# A nanobody against DNA polymerase III subunit gamma/tau

The target is DNA polymerase III subunit gamma/tau from Actinomycetes, possibly a single domain of it: MDNLEAPTPQTSGSDLTLDAIKAEWNQLLDQLESRSRTLWLIFFDARLASFDGEVLKLDFRDADKFSTSHDFAFVRDQSKLAILEEIALSIYKVPIKIEVLEFNK

Starting nanobody, numbered sequentially along the chain: QVQLQESGGGLVQPGGSLRLSCAASGSISSFNYTGWYRQPPGKQREWVATIYRRGFIIYADSVKGRFAISRDNAKNTVYLQMNDLKPEDTAVYYCNAADLWGESWGQGTQVTVSS

In silico complex, binder last:
């Protein structure tokens, strides 16, 4: 005879949406800046293009609007993205992978 | 949708100064950035200066050292102080503000630098 146990309610972070990410993105940028102004400069003008529940894709087409004599596009490497992912985990309480949309490949 | 209105444009001699204002109908402290663009006669609109929510500022190379962007969050107003004006600064100047959902633009104010 099987015993039935009452289910324990659980809160899941898997319900995170792109709009929810956008709503707290300024807090993420603030923490990035407090760590390093240079890191903030690399990422500040990102558009949040899509989120599939696991991967957030960033779009930097707005970076051309603010281009100066510096080119930050090639410095958005995996080590810099890992820092964003670390801060995002602290804010959103679930792991988020962050990728940059590429238009020339 | 926040409305933006520029003012302070006009006619000025080379070497002169103007201060532009951009009044917002709502809080500017919630925007990721605010800034200024300009459209010279017969040319594409070009970026001039940006101030970010936390107060960081960047400038186009062509205006560094001559222009200063600032803001007053209590008045929901962004400013562009333009010094040492040159004929190539002649343009319609537009205020811009953006968050992650979209952008707002003003209608523009004419700046003419001519003797």
């Amino acid at each position: 005879m099987d015993n039935l146990e009452a289910p324990t309610p659980q809160t899941s972070g898997s319900d995170l949406t792109l709009d929810a990410i956008k709503a707290e993105w300024n807090q993420l940028l603030d923490q990035l800046e407090s760590r390093s102004r240079t890191l903030w400069l690399i990422f500040f003008d990102a558009r949040l293009a899509s989120f599939d529940g696991e991967v957030l894709k960033l779009d930097f087409r707005d970076a051309d609007k603010f281009s100066t004599s510096h080119d930050f596009a090639f410095v958005r490497d995996q080590s810099k993205l890992a820092i964003l992912e670390e801060i995002a985990l602290s804010i959103y309480k679930v792991p988020i992978k962050i990728e940059v949309l590429e238009f020339n490949k | 949708q926040v409305q933006l209105q520029e003012s302070g444009g006009g006619l000025v001699q080379p070497g002169g100064s103007l201060r532009l204002s951009c009044a917002a109908s709502g809080s500017i402290s919630s925007f990721n950035y605010t800034g200024w663009y300009r459209q010279p006669p017969g040319k594409q609109r070009e970026w001039v200066a940006t101030i970010y929510r936390r107060g960081f500022i960047i400038y186009a190379d062509s205006v560094k050292g001559r222009f200063a962007i600032s803001r007053d969050n209590a008045k929901n107003t962004v400013y562009l102080q333009m010094n040492d004006l040159k004929p190539e600064d002649t343009a319609v100047y537009y205020c811009n503000a953006a968050d992650l959902w979209g952008e707002s633009w003003g209608q523009g104010t004419q700046v003419t630098v001519s003797s």

All structures and changes in binding described here were predicted by computer, and none was measured experimentally.

## 1. T50A + E103Q

T50A + E103Q came out far behind the starting design, the first reference, in the prediction. No reliable pose emerged. T50 in CDR2 had rested against target F66, and E103 in CDR3 had formed salt bridges with target R47 and K65. Either the smaller side chain or the lost charge could have been responsible.

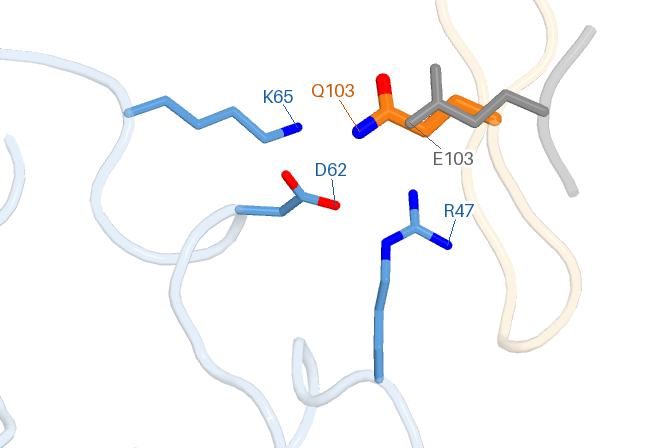
E103Q near target R47, D62 and K65, with the old side chain gray, the new one orange and target residues blue. The close-ups each come from a single predicted structure, whose polar contacts are dashed; the discussion ignores those that don't recur across predictions.

## 2. N32D + T50M

With N32D + T50M, the modelled interaction got much weaker, and the binder could not be placed with confidence. N32 in CDR1 had hydrogen-bonded to target N26. Aspartate lacks the amide's donor group, while methionine may have been too long for the space beside target F66.

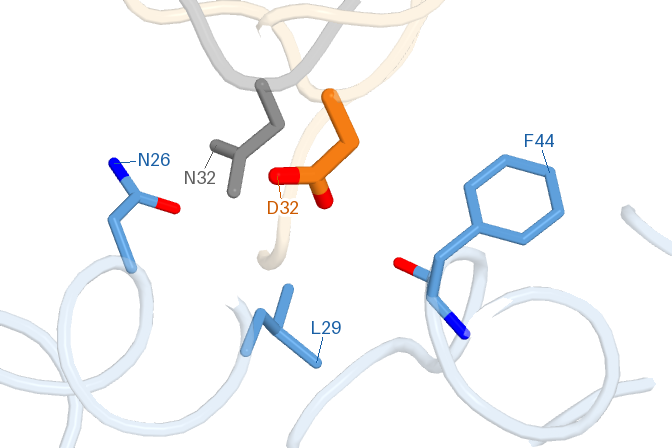
N32D with target N26, L29 and F44.

## 3. A98R

A98R was predicted to bind better and became the reference. The CDR3 alanine had only grazed target R47. Arginine lay against that residue, despite their like charges, and reached target D62 for a salt bridge. Binder Y33 also gained contact with target D45, including a backbone hydrogen bond. The gains apparently outweighed the loss of binder L100's contact with target L48 and E103's bridge to target K65.

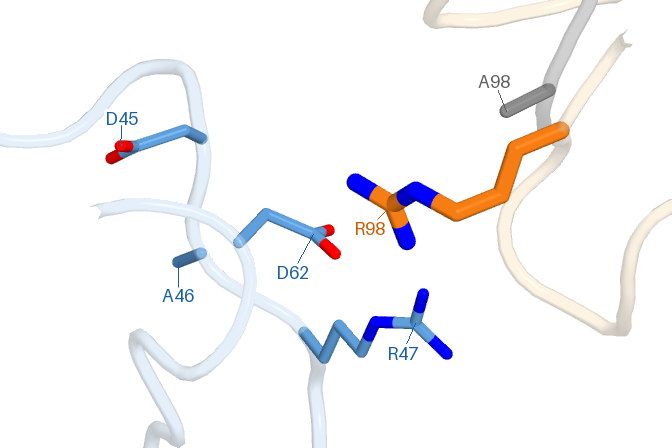
A98R with target D45, A46, R47 and D62.

## 4. N32Q + Y52H

The modelled interface deteriorated sharply with N32Q + Y52H, leaving no trustworthy pose. Glutamine lengthened the side chain that had bonded to target N26. In CDR2, histidine put a smaller, more polar ring where Y52 had met target W40 and F44, plausibly a poor match for that aromatic surface.

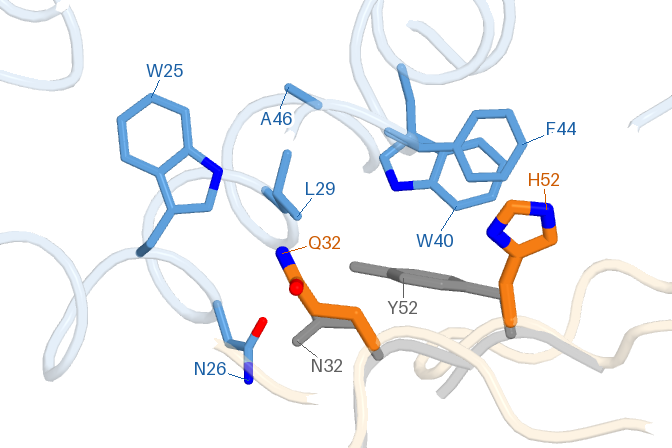
Y52H and N32Q laid onto the earlier design's pose, with target W25, N26, L29, W40, F44 and A46.

## 5. S30W + R53N

S30W + R53N fell far behind in the prediction and had no convincing pose. S30 in CDR1 had merely brushed target N26, whereas R53 in CDR2 had bonded to that residue's backbone and paired with target D30. Asparagine has neither arginine's reach nor its charge, although the bulky tryptophan may also have interfered.

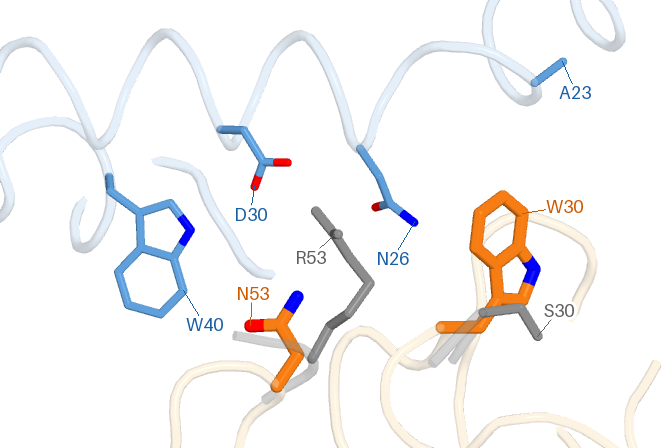
R53N and S30W with target A23, N26, D30 and W40.

## 6. I58L

I58L left predicted binding about the same, and the reference was kept. The CDR2 isoleucine had leaned on target F66, while leucine made only glancing contact with target F44 and F66. This suggested that the original contact contributed little.

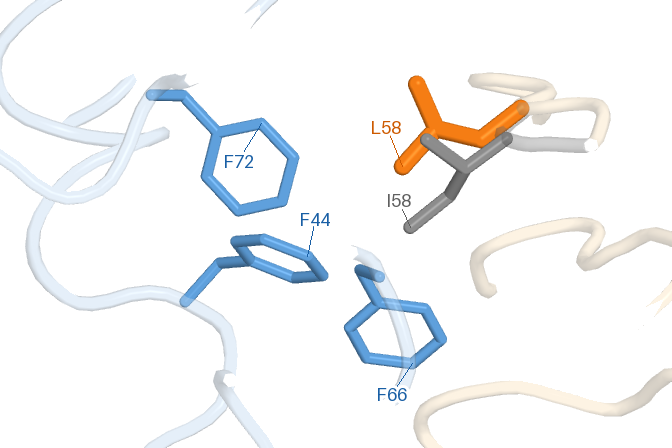
I58L with target F44, F66 and F72.

## 7. I58W + L100Q

I58W + L100Q was predicted to bind worse. Tryptophan met target L41 instead of F66. In CDR3, glutamine kept the leucine's contacts with target K22 and W25, but put a polar amide on a largely nonpolar surface. Binder N32 lost its bond to target N26, and new polar contacts from binder Y33 and R98 to target D45 evidently did not compensate.

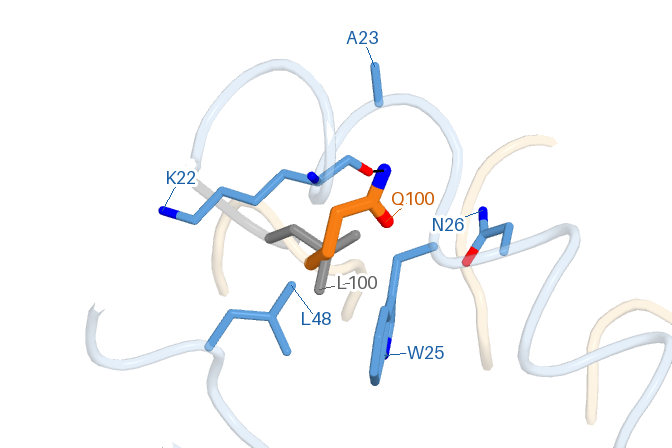
L100Q with target K22, A23, W25, N26 and L48.

## 8. W101E

W101E alone made the modelled interaction far weaker, with no dependable pose. This CDR3 tryptophan had covered K22 and A23 on a target helix and hydrogen-bonded to D19. Glutamate removed both the broad ring and its donor, and probably brought an unwelcome negative charge near target D19.

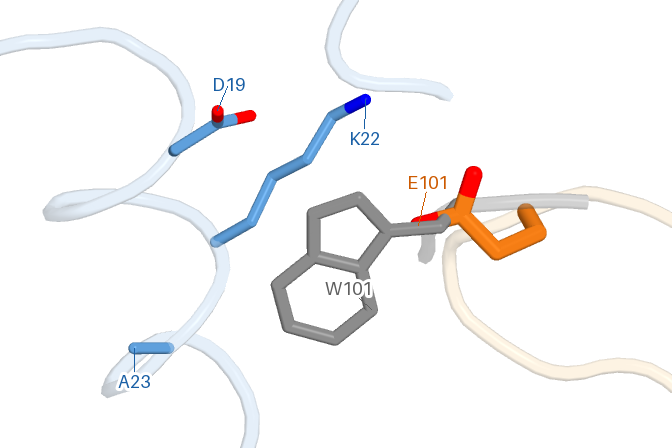
W101E with target D19, K22 and A23.

## 9. Y33R + R53Y

Y33R + R53Y came out well behind in the prediction, without a settled pose. Y33 in CDR1 had nestled against target F44, D45 and F66, bonding to the loop's backbone. Flexible, charged arginine was probably a poor substitute for that ring, and tyrosine at 53 could not keep the salt bridge to target D30.

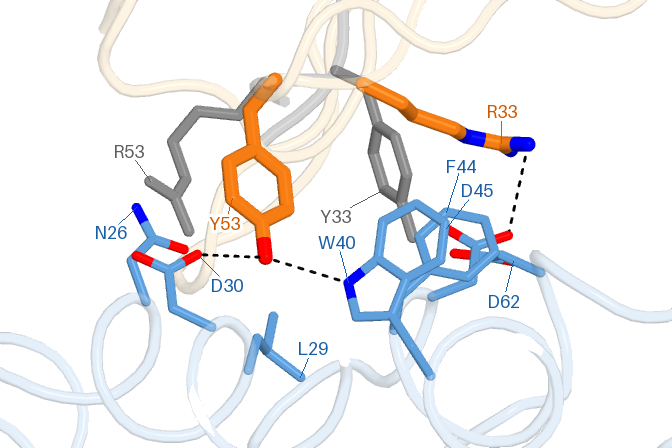
Y33R and R53Y with target N26, L29, D30, W40, F44, D45 and D62.

## 10. Y33R + L100S

Predicted binding was also much worse for Y33R + L100S, and the placement was again uncertain. Besides losing the ring at 33, this variant stripped away most of the side chain that had lain against target K22 and W25. The repeat cast suspicion on Y33R without isolating it.

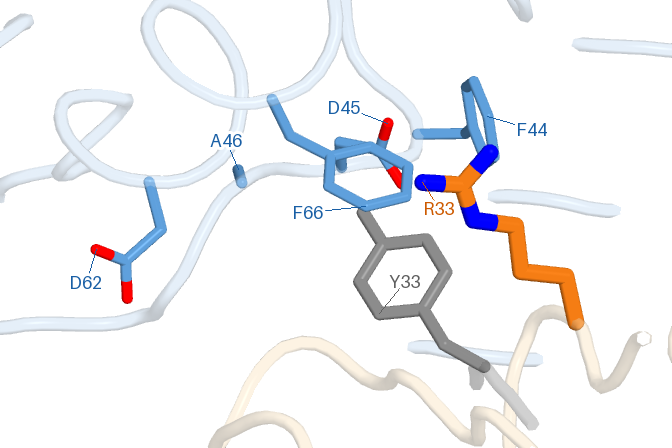
Y33R with target F44, D45, A46, D62 and F66.

## 11. R53T + F56N

R53T + F56N greatly weakened the modelled interaction and gave no credible pose. Threonine could not pair with target D30 as arginine had, and asparagine removed the CDR2 ring lying against target W40, L41 and F44. Charge pairing and hydrophobic burial were probably lost together.

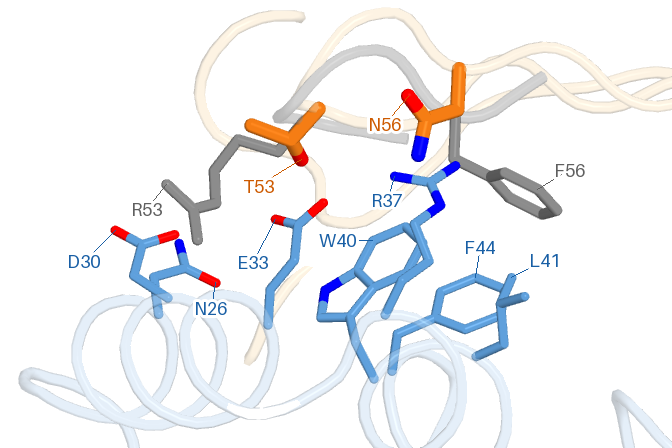
F56N and R53T with target N26, D30, E33, R37, W40, L41 and F44.

## 12. S30D + E103G

With S30D + E103G, the modelled interface deteriorated badly, and no pose could be trusted. Binder S30 had made little contact, so the more obvious loss was E103's salt bridge to target R47. Glycine may also have loosened CDR3.

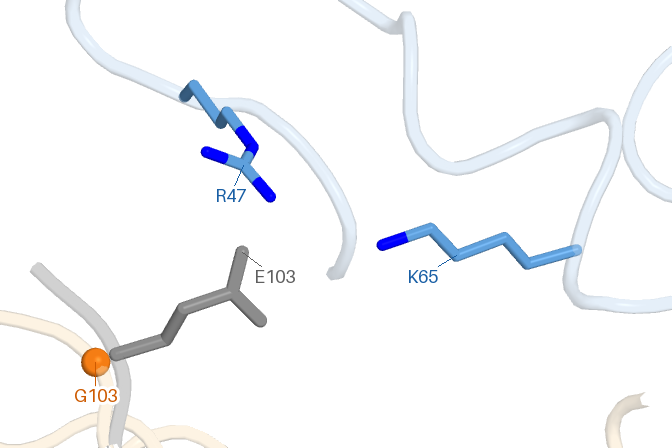
E103G laid onto the earlier design's pose, with target R47 and K65.

## 13. I58F + E103D

I58F + E103D came out ahead in the prediction and became the reference. Where isoleucine had touched target F66, phenylalanine reached W40, L41, F44 and F66, and the shorter acid at 103 preserved the bridge to target R47. Binder R53 added a hydrogen bond to target N26, and binder Y33 one to target D45. Fuller coverage of the aromatic patch was a plausible explanation, though neither mutation was tested alone.

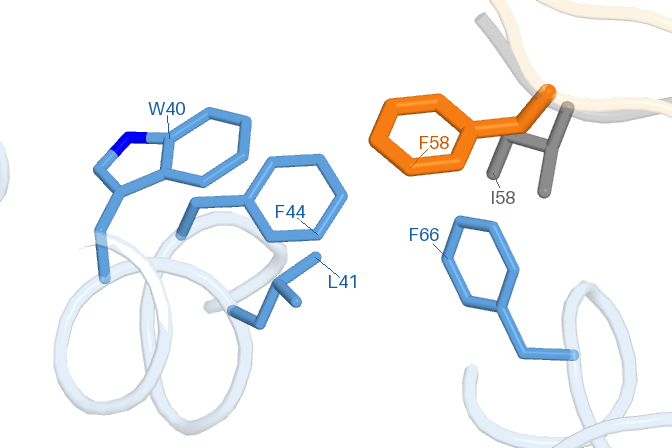
I58F with target W40, L41, F44 and F66.

## 14. S30G + Y33F

The modelled interface improved with S30G + Y33F, and both mutations were carried into the new reference. Binder position 30 had no steady contact before or after. F33 gave up the tyrosine's hydrogen bonds to target F44 and D45, but stayed against both and also met F66. Binder R98 lost a salt bridge to target D45. The ring seemed to matter more than its hydroxyl, but the contacts did not fully explain the gain.

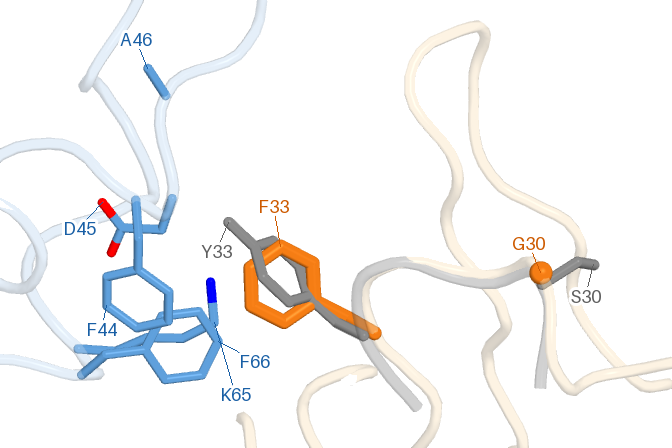
Y33F and S30G with target F44, D45, A46, K65 and F66.

## 15. N32S + R98E

N32S + R98E was predicted to bind worse. Serine lost the hydrogen bond to target N26. Glutamate turned the like-charge pairings with target R47 and K65 into salt bridges, but sat near acidic D62 and gave up arginine's bond to the D45 backbone. Those lost hydrogen bonds may have outweighed the new bridges.

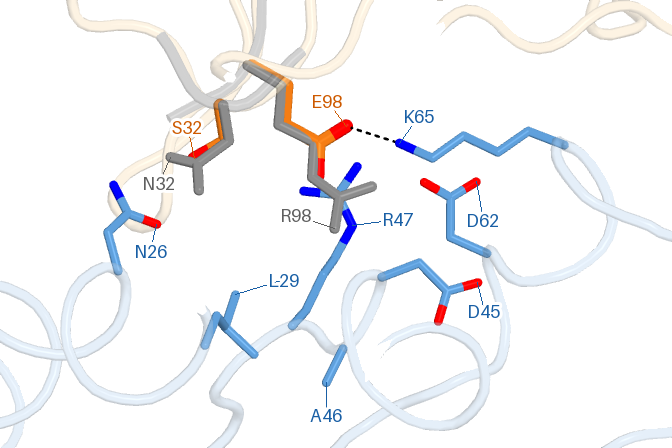
R98E and N32S with target N26, L29, D45, A46, R47, D62 and K65.

## 16. F58Y + L100I

F58Y + L100I made the modelled interaction much weaker. Tyrosine left target F44 and F66 for L41, perhaps because its hydroxyl did not fit the patch. Isoleucine kept target K22 and W25 and added L48, but the backbone hydrogen bond to K22 disappeared. Binder R53 also lost its hydrogen bonds to target N26, and binder F33 its contact with target F66, suggesting a wider disturbance.

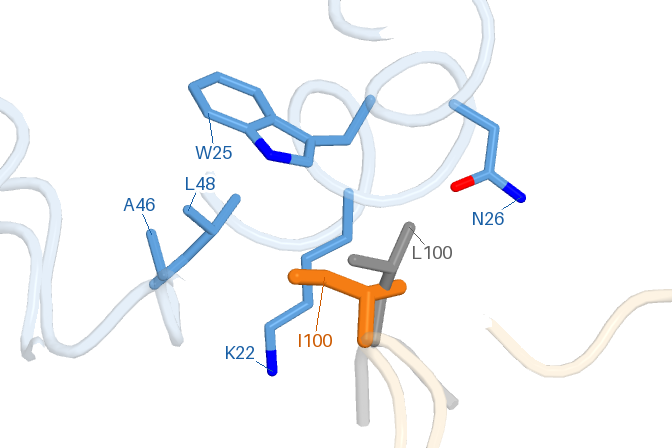
L100I with target K22, W25, N26, A46 and L48.

## 17. Y52F + L100F

Y52F + L100F came out behind in the prediction. F52 still met target W40 and F44, while F100 retained the leucine's contacts and added target N26 and L48. The contacts offered no clear explanation for the decline.

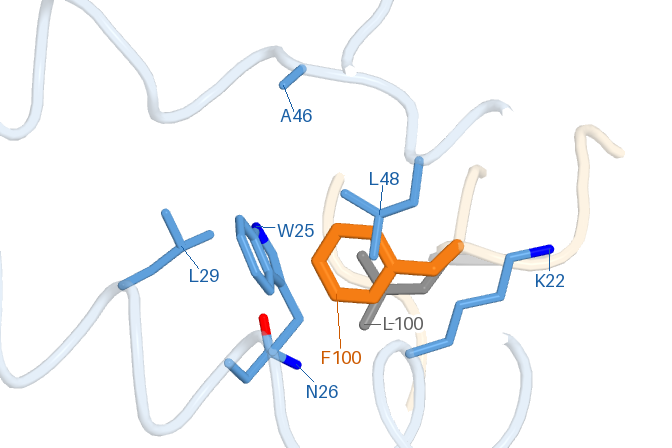
L100F with target K22, W25, N26, L29, A46 and L48.

## 18. Y52W

Y52W was predicted to bind about as well as the reference and was not carried forward. The larger ring kept target W40 and F44 and extended to L29. Binder F58 gained contact with target L41, while binder F56 lost touch with target E33. There seemed to be room for tryptophan but no net benefit.

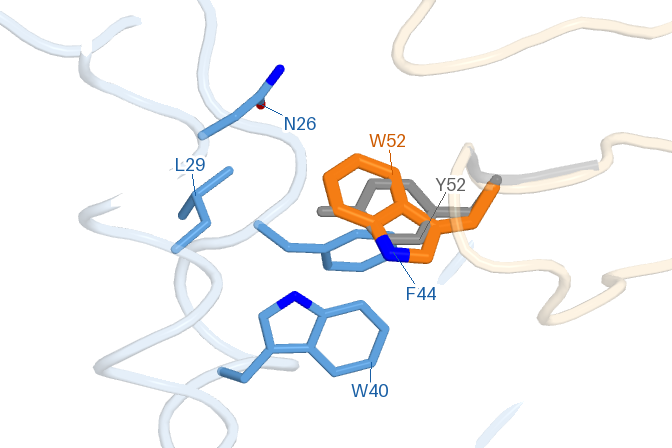
Y52W with target N26, L29, W40 and F44.

## The final design

The best design was variant 14, carrying S30G + Y33F + I58F + A98R + E103D: QVQLQESGGGLVQPGGSLRLSCAASGSISGFNFTGWYRQPPGKQREWVATIYRRGFIFYADSVKGRFAISRDNAKNTVYLQMNDLKPEDTAVYYCNARDLWGDSWGQGTQVTVSS

It was predicted to bind far better than the start, with a confidently modelled interface.

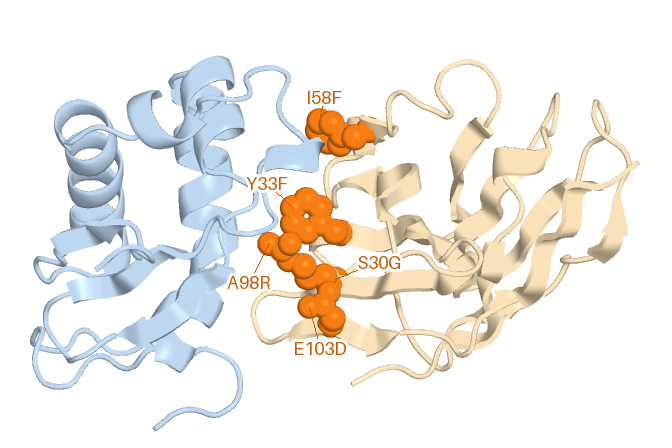
The final complex, with the target pale blue, the binder pale orange and side chains that differ from the start as orange spheres.

## What this target wants from a binder

The predictions favor aromatic coverage of target W40, F44 and F66, supplied by binder F33, Y52, F56 and F58, with support from T50 and framework W47. Along the target's helix, they favor W101 against D19, K22 and A23, L100 against K22 and W25, and N32 bonded to N26. Binder R53 and R54 supply long, positive side chains for the target's acidic D30 and E33. Around target D45 and R47, the preferred combination is arginine at binder position 98 and an acid at 103.

The clearest change to avoid is W101E. The predictions also discourage removing the charge at binder 53 or 103, replacing the rings at 33, 52 or 56 with more polar side chains, putting tyrosine or tryptophan at 58, and changing N32, T50 or L100. These warnings are less certain because each came from paired mutations.